# Side-chain swaps in a minibinder against a Pseudobacteroides kinase

The target is a putative anti-sigma regulatory factor, a serine/threonine protein kinase from Pseudobacteroides.

Target sequence: MKTKRFYNVKFASDIGNIRKVINEIICKLNNLYCVDEGFVYDTKVILNELIINAIKHGNNCISDKSVRVSASVINDQYLLFAIQDEGEGCSYNDTASSDYEPDSLNDCCSLLESGRGIVIVKCLCDRFKVNKRGNRVLVLKKIHS

Starting binder sequence: QEEMDRLLRSLFDQWYEENWGGDGEYSPELAAAIAESEEEDAAYAAYVHILNFFDRALEAAAQ

The two are predicted to dock like this:
């Protein structure tokens, strides 16, 4: 088998769960591949933004609605993960009918500080896809170790 | 390395277009696979379908 499942957790829509989930994923990745600090930072940014969106904008912080995060490695080279909420959908593309590409490192830092993190997330992923409903996100990202 | 990168990204795009890019929540084939899955959670069953797709494609490429 060329895929390795390492994480699958369902949790309540509470912001307090985010740090634990991210730390568990990073810890397991480091146990497998000794990933570099840049990859760790970028992965934390991606997971934080997407899980926040699932909790706040997908589930509207409704406590009986859950978020599922699943993570795997493909061919020892790519991190694949999915984030699913139980909401009616979060629009990841409604405000931007055009692609945004940051021109410099300062663009990325400014976007993080302004709270426009989805643009940054799309730039950090090798692939970023959302189902039609908008409640499931799938990310493919090359592992750097 | 670059050829494997292109393959893996292409396989991801292929799975997405076949299974998530359509009109429904799941393609009919994916919905049937979820219904027959041993996984209790439909979202995770769909995720496992992705992994099985990658495993099949990568095994074929290794022959």
């Amino acid at each position: 088998m060329k895929t390795k499942r390492f994480y699958n957790v369902k949790f309540a829509s509470d912001i307090g769960n985010i740090r634990k989930v991210i730390n568990e994923i990073i810890c397991k990745l480091n146990n497998l591949y000794c990933v570099d600090e840049g990859f760790v930072y970028d992965t934390k940014v991606i997971l934080n933004e997407l899980i926040i969106n699932a909790i706040k904008h997908g589930n509207n912080c409704i406590s009986d609605k859950s978020v599922r995060v699943s993570a795997s490695v493909i061919n020892d080279q790519y991190l694949l993960f999915a984030i699913q909420d139980e909401g009616e959908g979060c629009s990841y593309n409604d405000t931007a009918s055009s692609d945004y590409e940051p021109d410099s490192l300062n663009d990325c830092c400014s976007l993080l500080e302004s709270g426009r993190g989805i643009v940054i997330v799309k730039c950090l992923c090798d692939r970023f896809k959302v189902n039609k409903r908008g409640n499931r996100v799938l990310v493919l990202k090359k592992i750097h170790s | 390395q670059e050829e494997m990168d292109r393959l893996l990204r292409s396989l991801f795009d292929q799975w997405y277009e076949e299974n998530w890019g359509g009109d429904g929540e799941y393609s009919p084939e994916l919905a049937a696979a979820i219904a027959e899955s041993e996984e209790e959670d439909a979202a995770y069953a769909a995720y496992v379908h992705i992994l099985n797709f990658f495993d099949r494609a990568l095994e074929a490429a290794a022959q």

All structures and outcomes described here are predicted by computation, and none has been measured.

## D23->G, A43->D and Y44->N

In the starting binder, the first template, loop residue D23 forms a salt bridge with target K132. On helix 3, A43 touches target Q84, and Y44 lies against target N8 and S70. Swapping all three is predicted to weaken binding. D43 pairs with target R136 and N44 hydrogen-bonds to target R5 and N8, but these gains may not repay the lost ring packing and K132 bridge.

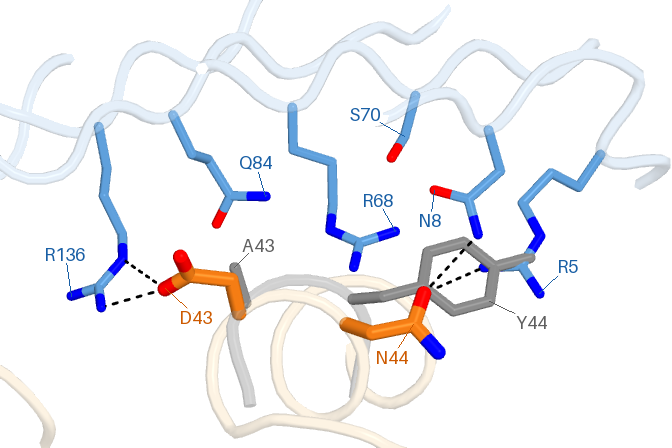
Y44->N and A43->D near target R5, N8 and R136, with old side chains gray, new ones orange and target residues blue. Dashes in these pictures mark polar contacts in a single prediction; only those that persist from model to model count as bonds in the text.

## R9->E, Y16->F and Y47->F

On binder helix 1, R9 pairs with target D126, and Y16 hydrogen-bonds to the target's V130 backbone. On helix 3, Y47 covers target S70, A71 and L80 to A82, hydrogen-bonding to S72 and L80. Computed binding is about the same, so the template stays. Both phenylalanines remain well packed, suggesting that the hydroxyls are dispensable. E9 trades a like-charged target neighbor, R127, for another, D126.

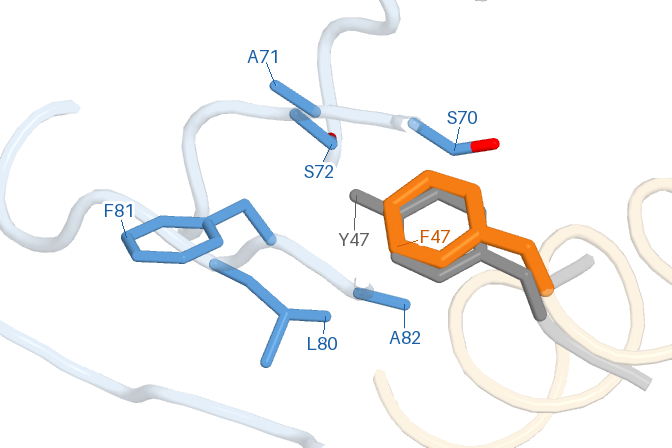
Y47->F among target S70, S72, L80 and A82.

## Y16->F, Y47->F and D55->N

The same tyrosine swaps now accompany one at helix 3 residue D55, which hydrogen-bonds to target K2 and T3. The prediction shows little change. N55 preserves those bonds, so this contact probably does not require a negative charge.

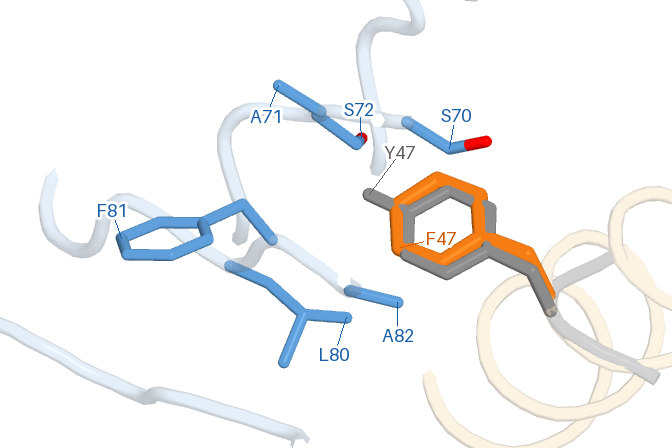
Y47->F beside target S70 to S72 and L80 to A82.

## D23->G, F54->Y and D55->Y

Binder D23 pairs with target K132, F54 on helix 3 rests on target I74, and D55 holds the target's N-terminus. This variant is computed to be strongly unfavorable. It cannot be placed reliably on the target, so contacts offer no explanation.

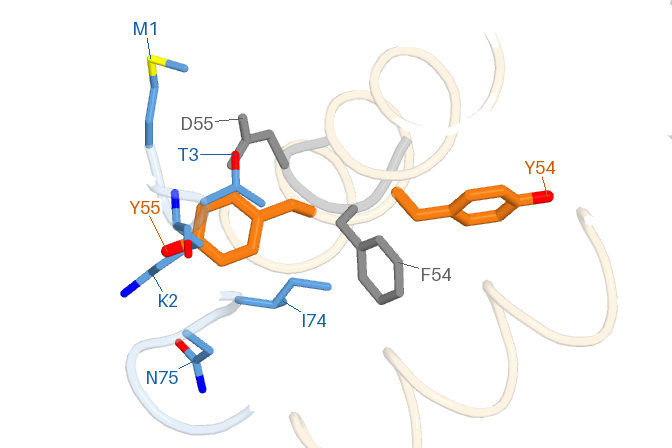
D55->Y and F54->Y near target M1, T3 and I74, with the variant overlaid on the template's pose.

## M4->L, E25->Y and Y47->D

Binder M4 grazes target N75 and Q77, loop residue E25 pairs with target R136, and Y47 spans the target strands around A71 and F81. Together, the swaps are predicted to weaken binding. L4 meets target Q77, but Y25 makes no lasting contact, and D47 gives up broad packing for polar bonds to target S70 and R136. A small carboxylate seems a poor substitute for the ring.

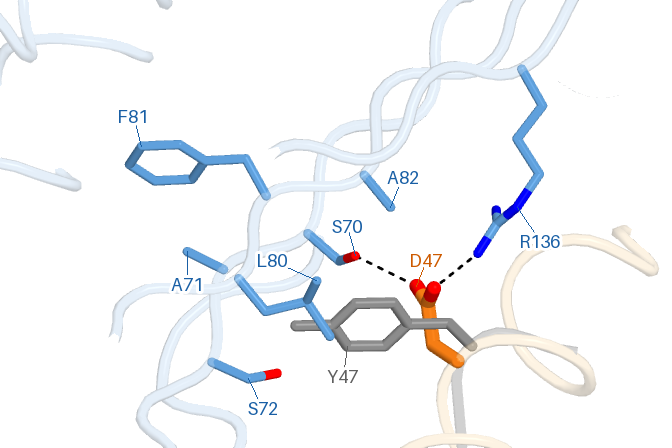
Y47->D with target S70, L80, F81 and R136.

## Y16->F, W20->M and A31->E

On binder helix 1, Y16 contacts target K129 and V130, while W20 lies against target N131, R136 and L138. A31, on helix 2, has no stable target contact. The combination is predicted to strengthen binding and becomes the template. F16 now also reaches target N131 and L138, M20 keeps only R136, and E31 stays off the interface. Binder E25 gains a salt bridge to target R133. F16 may take over surface that tryptophan vacates, though no swap can be credited alone.

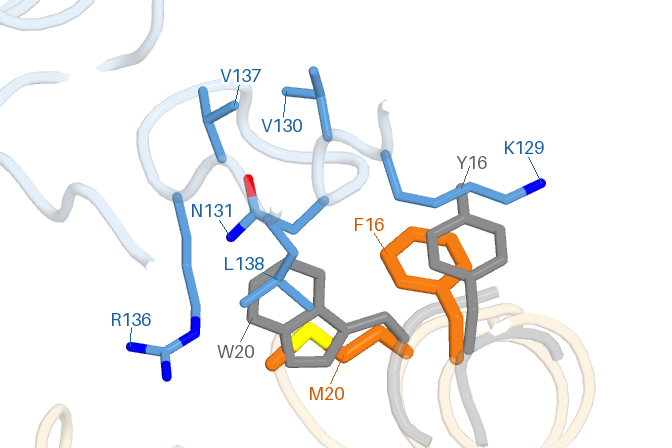
W20->M and Y16->F near target K129, N131, R136 and L138.

## M4->N, F16->E and V48->Y

Binder M4 sits at the interface's edge, F16 covers target K129 to N131 and L138, and V48 touches target R5. The swaps are computed to be highly unfavorable. N4 meets target M1 and Y48 retains R5, while E16 keeps only K129, now through a salt bridge. Binder F12 also loses target L80, so reduced nonpolar packing along helix 1 is a plausible cause.

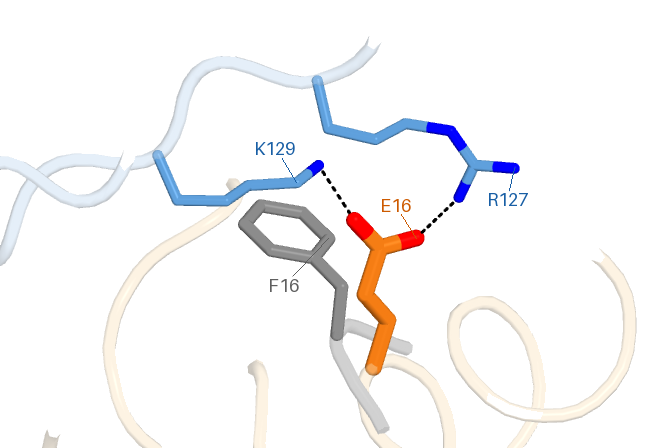
F16->E near target R127 and K129, with the template overlaid on the new pose.

## E40->P, Y47->F and L51->N

Binder loop residue E40 has no steady partner, Y47 hydrogen-bonds to target S72 and L80, and L51 touches target T3, R5 and S72. This variant is computed to be favorable, and all three swaps enter the template. F47 keeps the ring's packing and adds target R5, while N51 supplies a hydrogen bond to target S72. Asparagine may thus replace part of the hydroxyl's role, and P40, still off the target, may stiffen the loop. Their separate effects are unresolved.

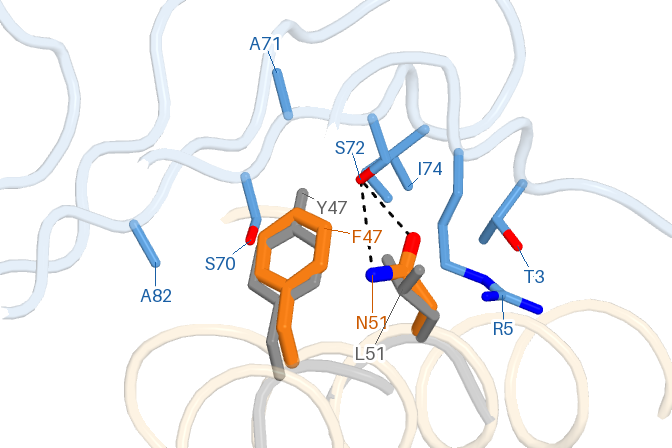
Y47->F and L51->N beside target T3, R5 and S72.

## L8->I, R9->E and D55->N

Binder L8 leans on target Y78, R9 bonds to target Y78 and D126, and D55 to target K2 and T3. Predicted binding hardly moves, and the template is retained. I8 adds target N75 and L140, perhaps offsetting the loss of the D126 bridge and the T3 bonds.

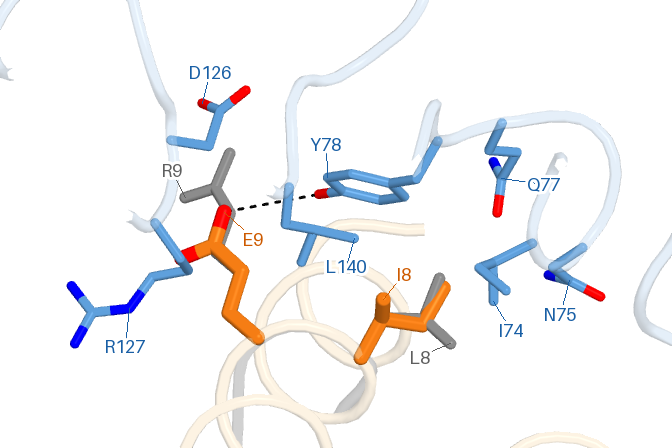
R9->E and L8->I near target Y78, D126 and R127.

## L8->I, R9->E and N52->E

The same two swaps beside target Y78 are joined by one at binder N52, which has no regular target contact. The computed effect is roughly neutral. E52 finds no partner, and E9 keeps the hydrogen bond to target Y78. With target D126 and R127 adjacent, either charge at binder position 9 probably meets both attraction and repulsion.

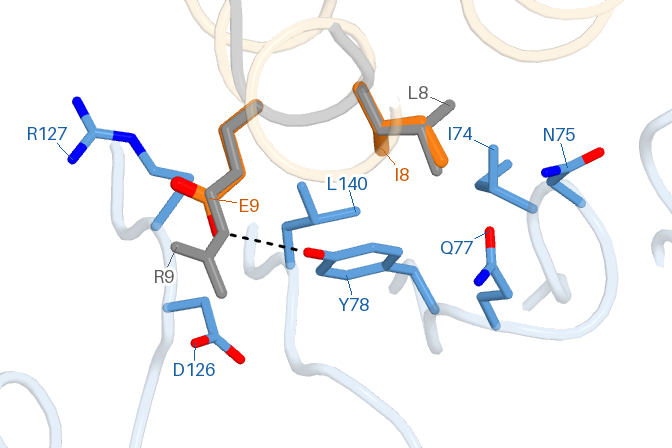
R9->E and L8->I with target N75, Y78, D126 and L140.

## L8->I, I50->M and F54->I

Binder L8, I50 and F54 touch target Y78, L80 and I74, respectively. Binding is predicted to stay much the same, and the template stands. Each keeps its target partner, with I8 adding I74 and L140, M50 adding L138, and I54 adding T3. These sites appear to accept several sizable nonpolar shapes.

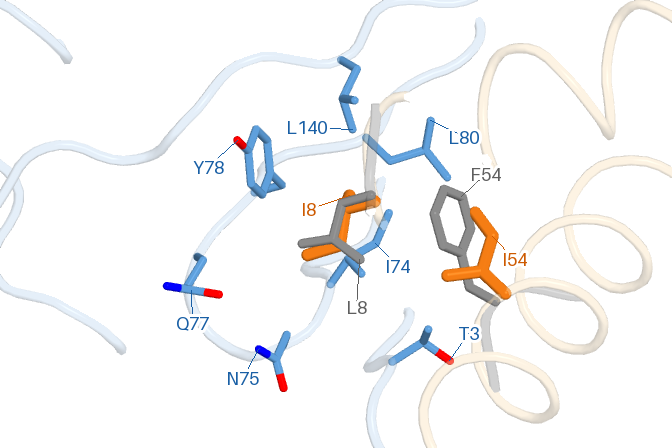
L8->I and F54->I around target T3, I74, Y78 and L140.

## R9->D, Y26->Q and L58->D

Binder R9 pairs with target D126, loop residue Y26 packs against and hydrogen-bonds to target R136, and L58 touches target K2 and N75. The swaps are predicted to weaken binding greatly. No dependable bound structure emerges, leaving the cause open.

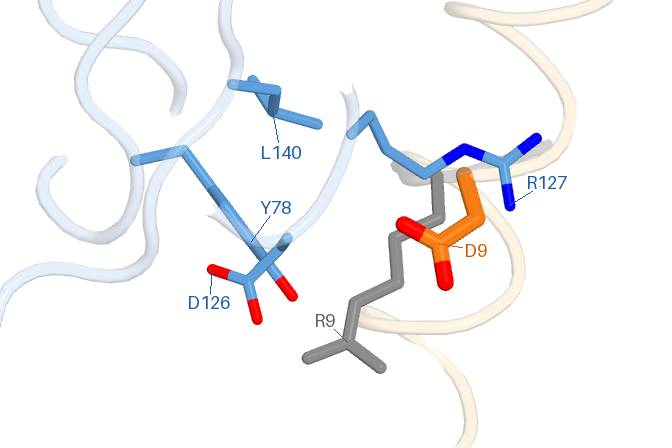
R9->D near target Y78, D126 and R127.

## R9->E, Y44->E and D55->N

Binder Y44 lies on target N8 and S70 and hydrogen-bonds to R5, while binder R9 and D55 engage target D126 and T3, respectively. The result is computed to be unfavorable, although E44 pairs with target R5 and bonds to S70. Because the other two swaps were tolerated together earlier, suspicion falls on the missing ring at position 44.

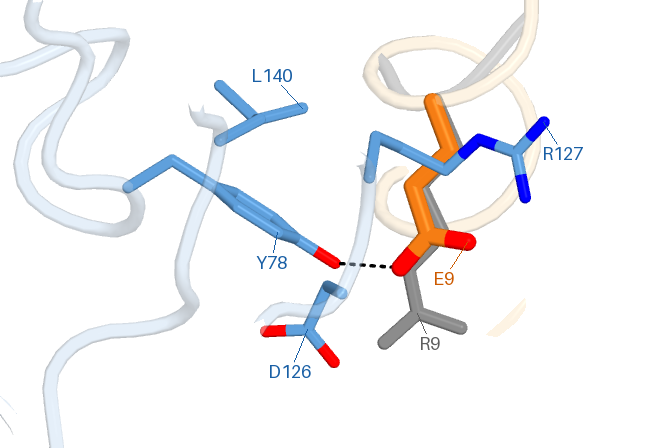
R9->E beside target Y78, D126 and R127.

## F16->Y, N51->Q and F54->V

Binder F16 rests on target K129 and V130, N51 bonds to target S72, and F54 covers target I74. These swaps are predicted to weaken binding sharply. Y16 regains its backbone bond and Q51 still reaches target S72, but V54 scarcely reaches I74. Valine may be too short where isoleucine sufficed, though the other swaps could contribute.

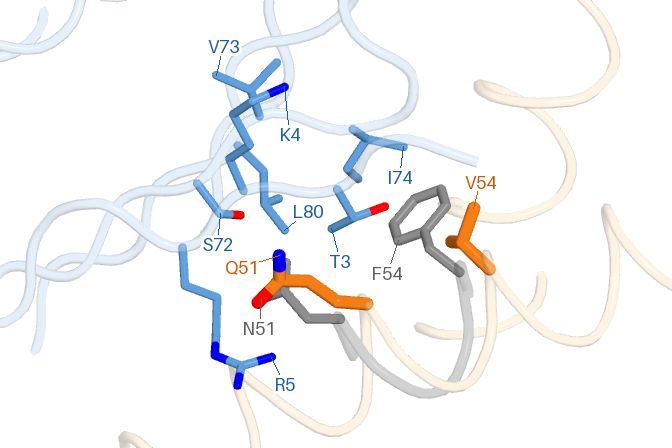
N51->Q and F54->V near target T3, S72 and I74.

## F12->Y, F47->Q and V48->E

Binder F12 nestles among target L80, R127, K129 and L138 to L140. F47 covers the target's A71 and F81 region, and V48 touches target R5. The variant is computed to be very unfavorable. Y12 gains backbone hydrogen bonds and E48 a salt bridge, but Q47 contacts only target S70 and R136. The new polar bonds probably cannot repay lost packing and the cost of shedding water.

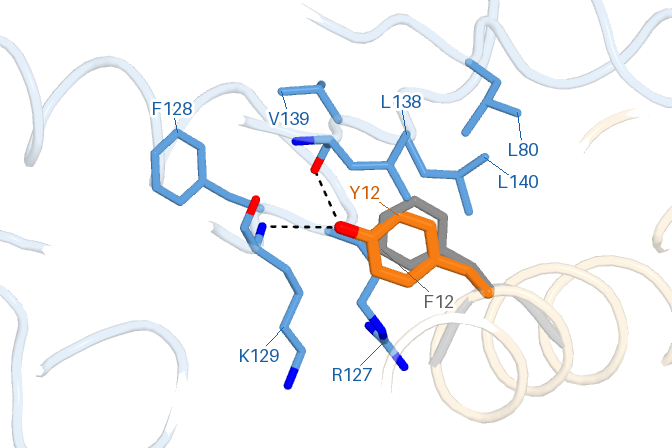
F12->Y among target L80, K129, L138 and L140.

## D23->E, D55->Q and L58->I

Binder D23 pairs with target K132, D55 bonds to target K2 and T3, and L58 touches target K2 and N75. Predicted binding is essentially unchanged, and the swaps are not kept. Q55 retains the backbone bonds and I58 the packing. E23 loses the salt bridge, which suggests that it contributes little.

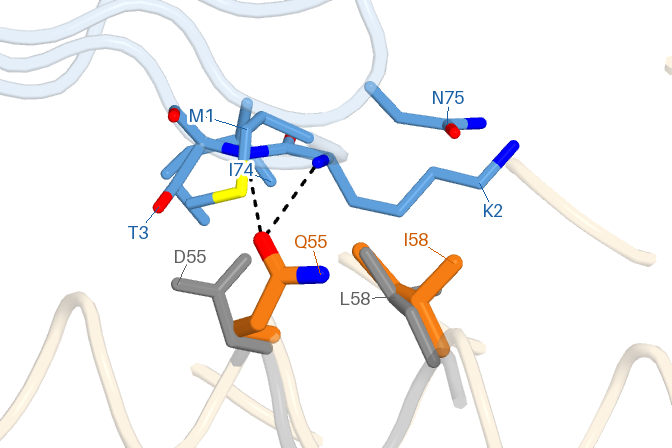
D55->Q and L58->I beside target K2, T3 and N75.

## D41->Q, A43->L and D55->Q

Binder loop residue D41 forms a salt bridge with target R68, A43 touches target Q84, and D55 holds the target's N-terminus. Changing them is predicted to weaken binding substantially. Q41 keeps only a hydrogen bond to target R68, L43 extends to target R68 and R136, and Q55 still bonds to target T3. The lost charge pair or crowding by leucine may be responsible.

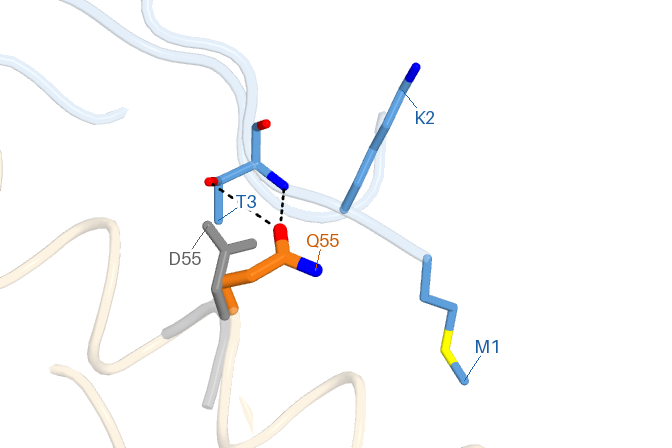
D55->Q against target M1, K2 and T3.

## E25->I, D41->N and F47->M

Binder E25 pairs with target R133 and R136, D41 pairs with target R68, and F47 spans the target strands. This combination is computed to be strongly unfavorable. Those salt bridges vanish, though N41 hydrogen-bonds to target R68, and M47 misses target A71, S72 and A82. Both lost charge and reduced coverage could matter.

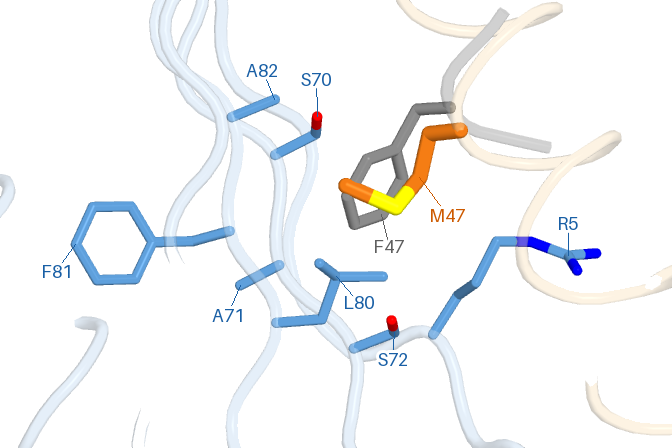
F47->M among target R5, S70, L80 and F81.

## M4->R, D13->W and L58->Q

Binder M4 brushes target N75 and Q77, D13 on helix 1 pairs with target R127, and L58 touches target K2 and N75. The swaps are predicted to weaken binding severely. The modelled pose is too uncertain to show why.

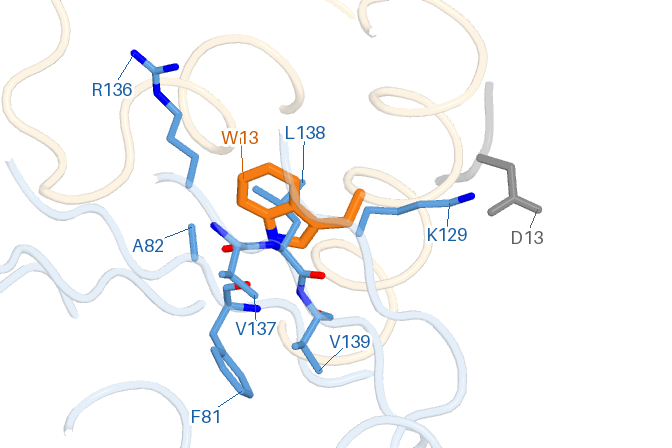
D13->W near target K129, R136 and L138, with the variant overlaid on the template's pose.

## What the target wants from a binder

The best design by prediction carries Y16->F, W20->M, A31->E, E40->P, Y47->F and L51->N.

Final binder sequence: QEEMDRLLRSLFDQWFEENMGGDGEYSPELEAAIAESEEPDAAYAAFVHINNFFDRALEAAAQ

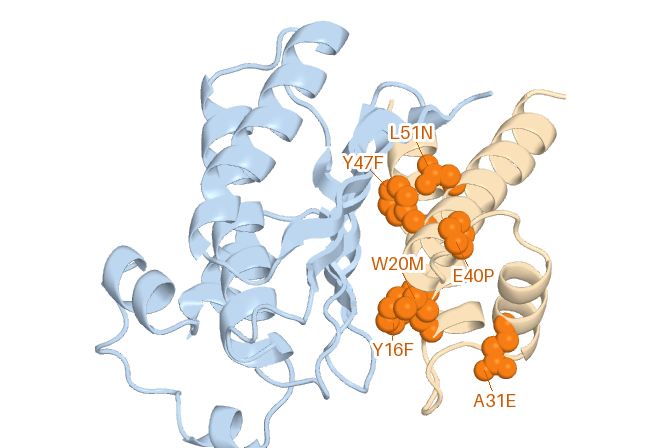
The final complex, with the target pale blue, the binder pale orange and side chains that differ from the start as orange spheres.

The predictions favor aromatic packing across the target's strands: binder F12 near target L80 and L138, F16 on target K129 and V130, Y44 on target N8 and S70, and F47 over target S70 to S72 and L80 to A82. The hydroxyls at binder positions 16 and 47 appear dispensable, and their removal is favored in combinations that include M20 and N51, respectively. Binder positions 8, 50, 54 and 58 suit sizable nonpolar side chains.

Around this core, the predictions favor keeping acidic binder residues opposite target arginines, with D13 facing R127, E25 facing R133 and R136, and D41 facing R68. Binder N51 provides a hydrogen bond to target S72, while position 55 can engage the target's N-terminal backbone as aspartate, asparagine or glutamine. Binder position 9 tolerates arginine or glutamate.

Variants that replace the core rings with acids or amides, neutralize D41, or shrink F54 to valine are all disfavored, even when new polar bonds form. Since the swaps come in groups, these preferences for individual positions remain inferences.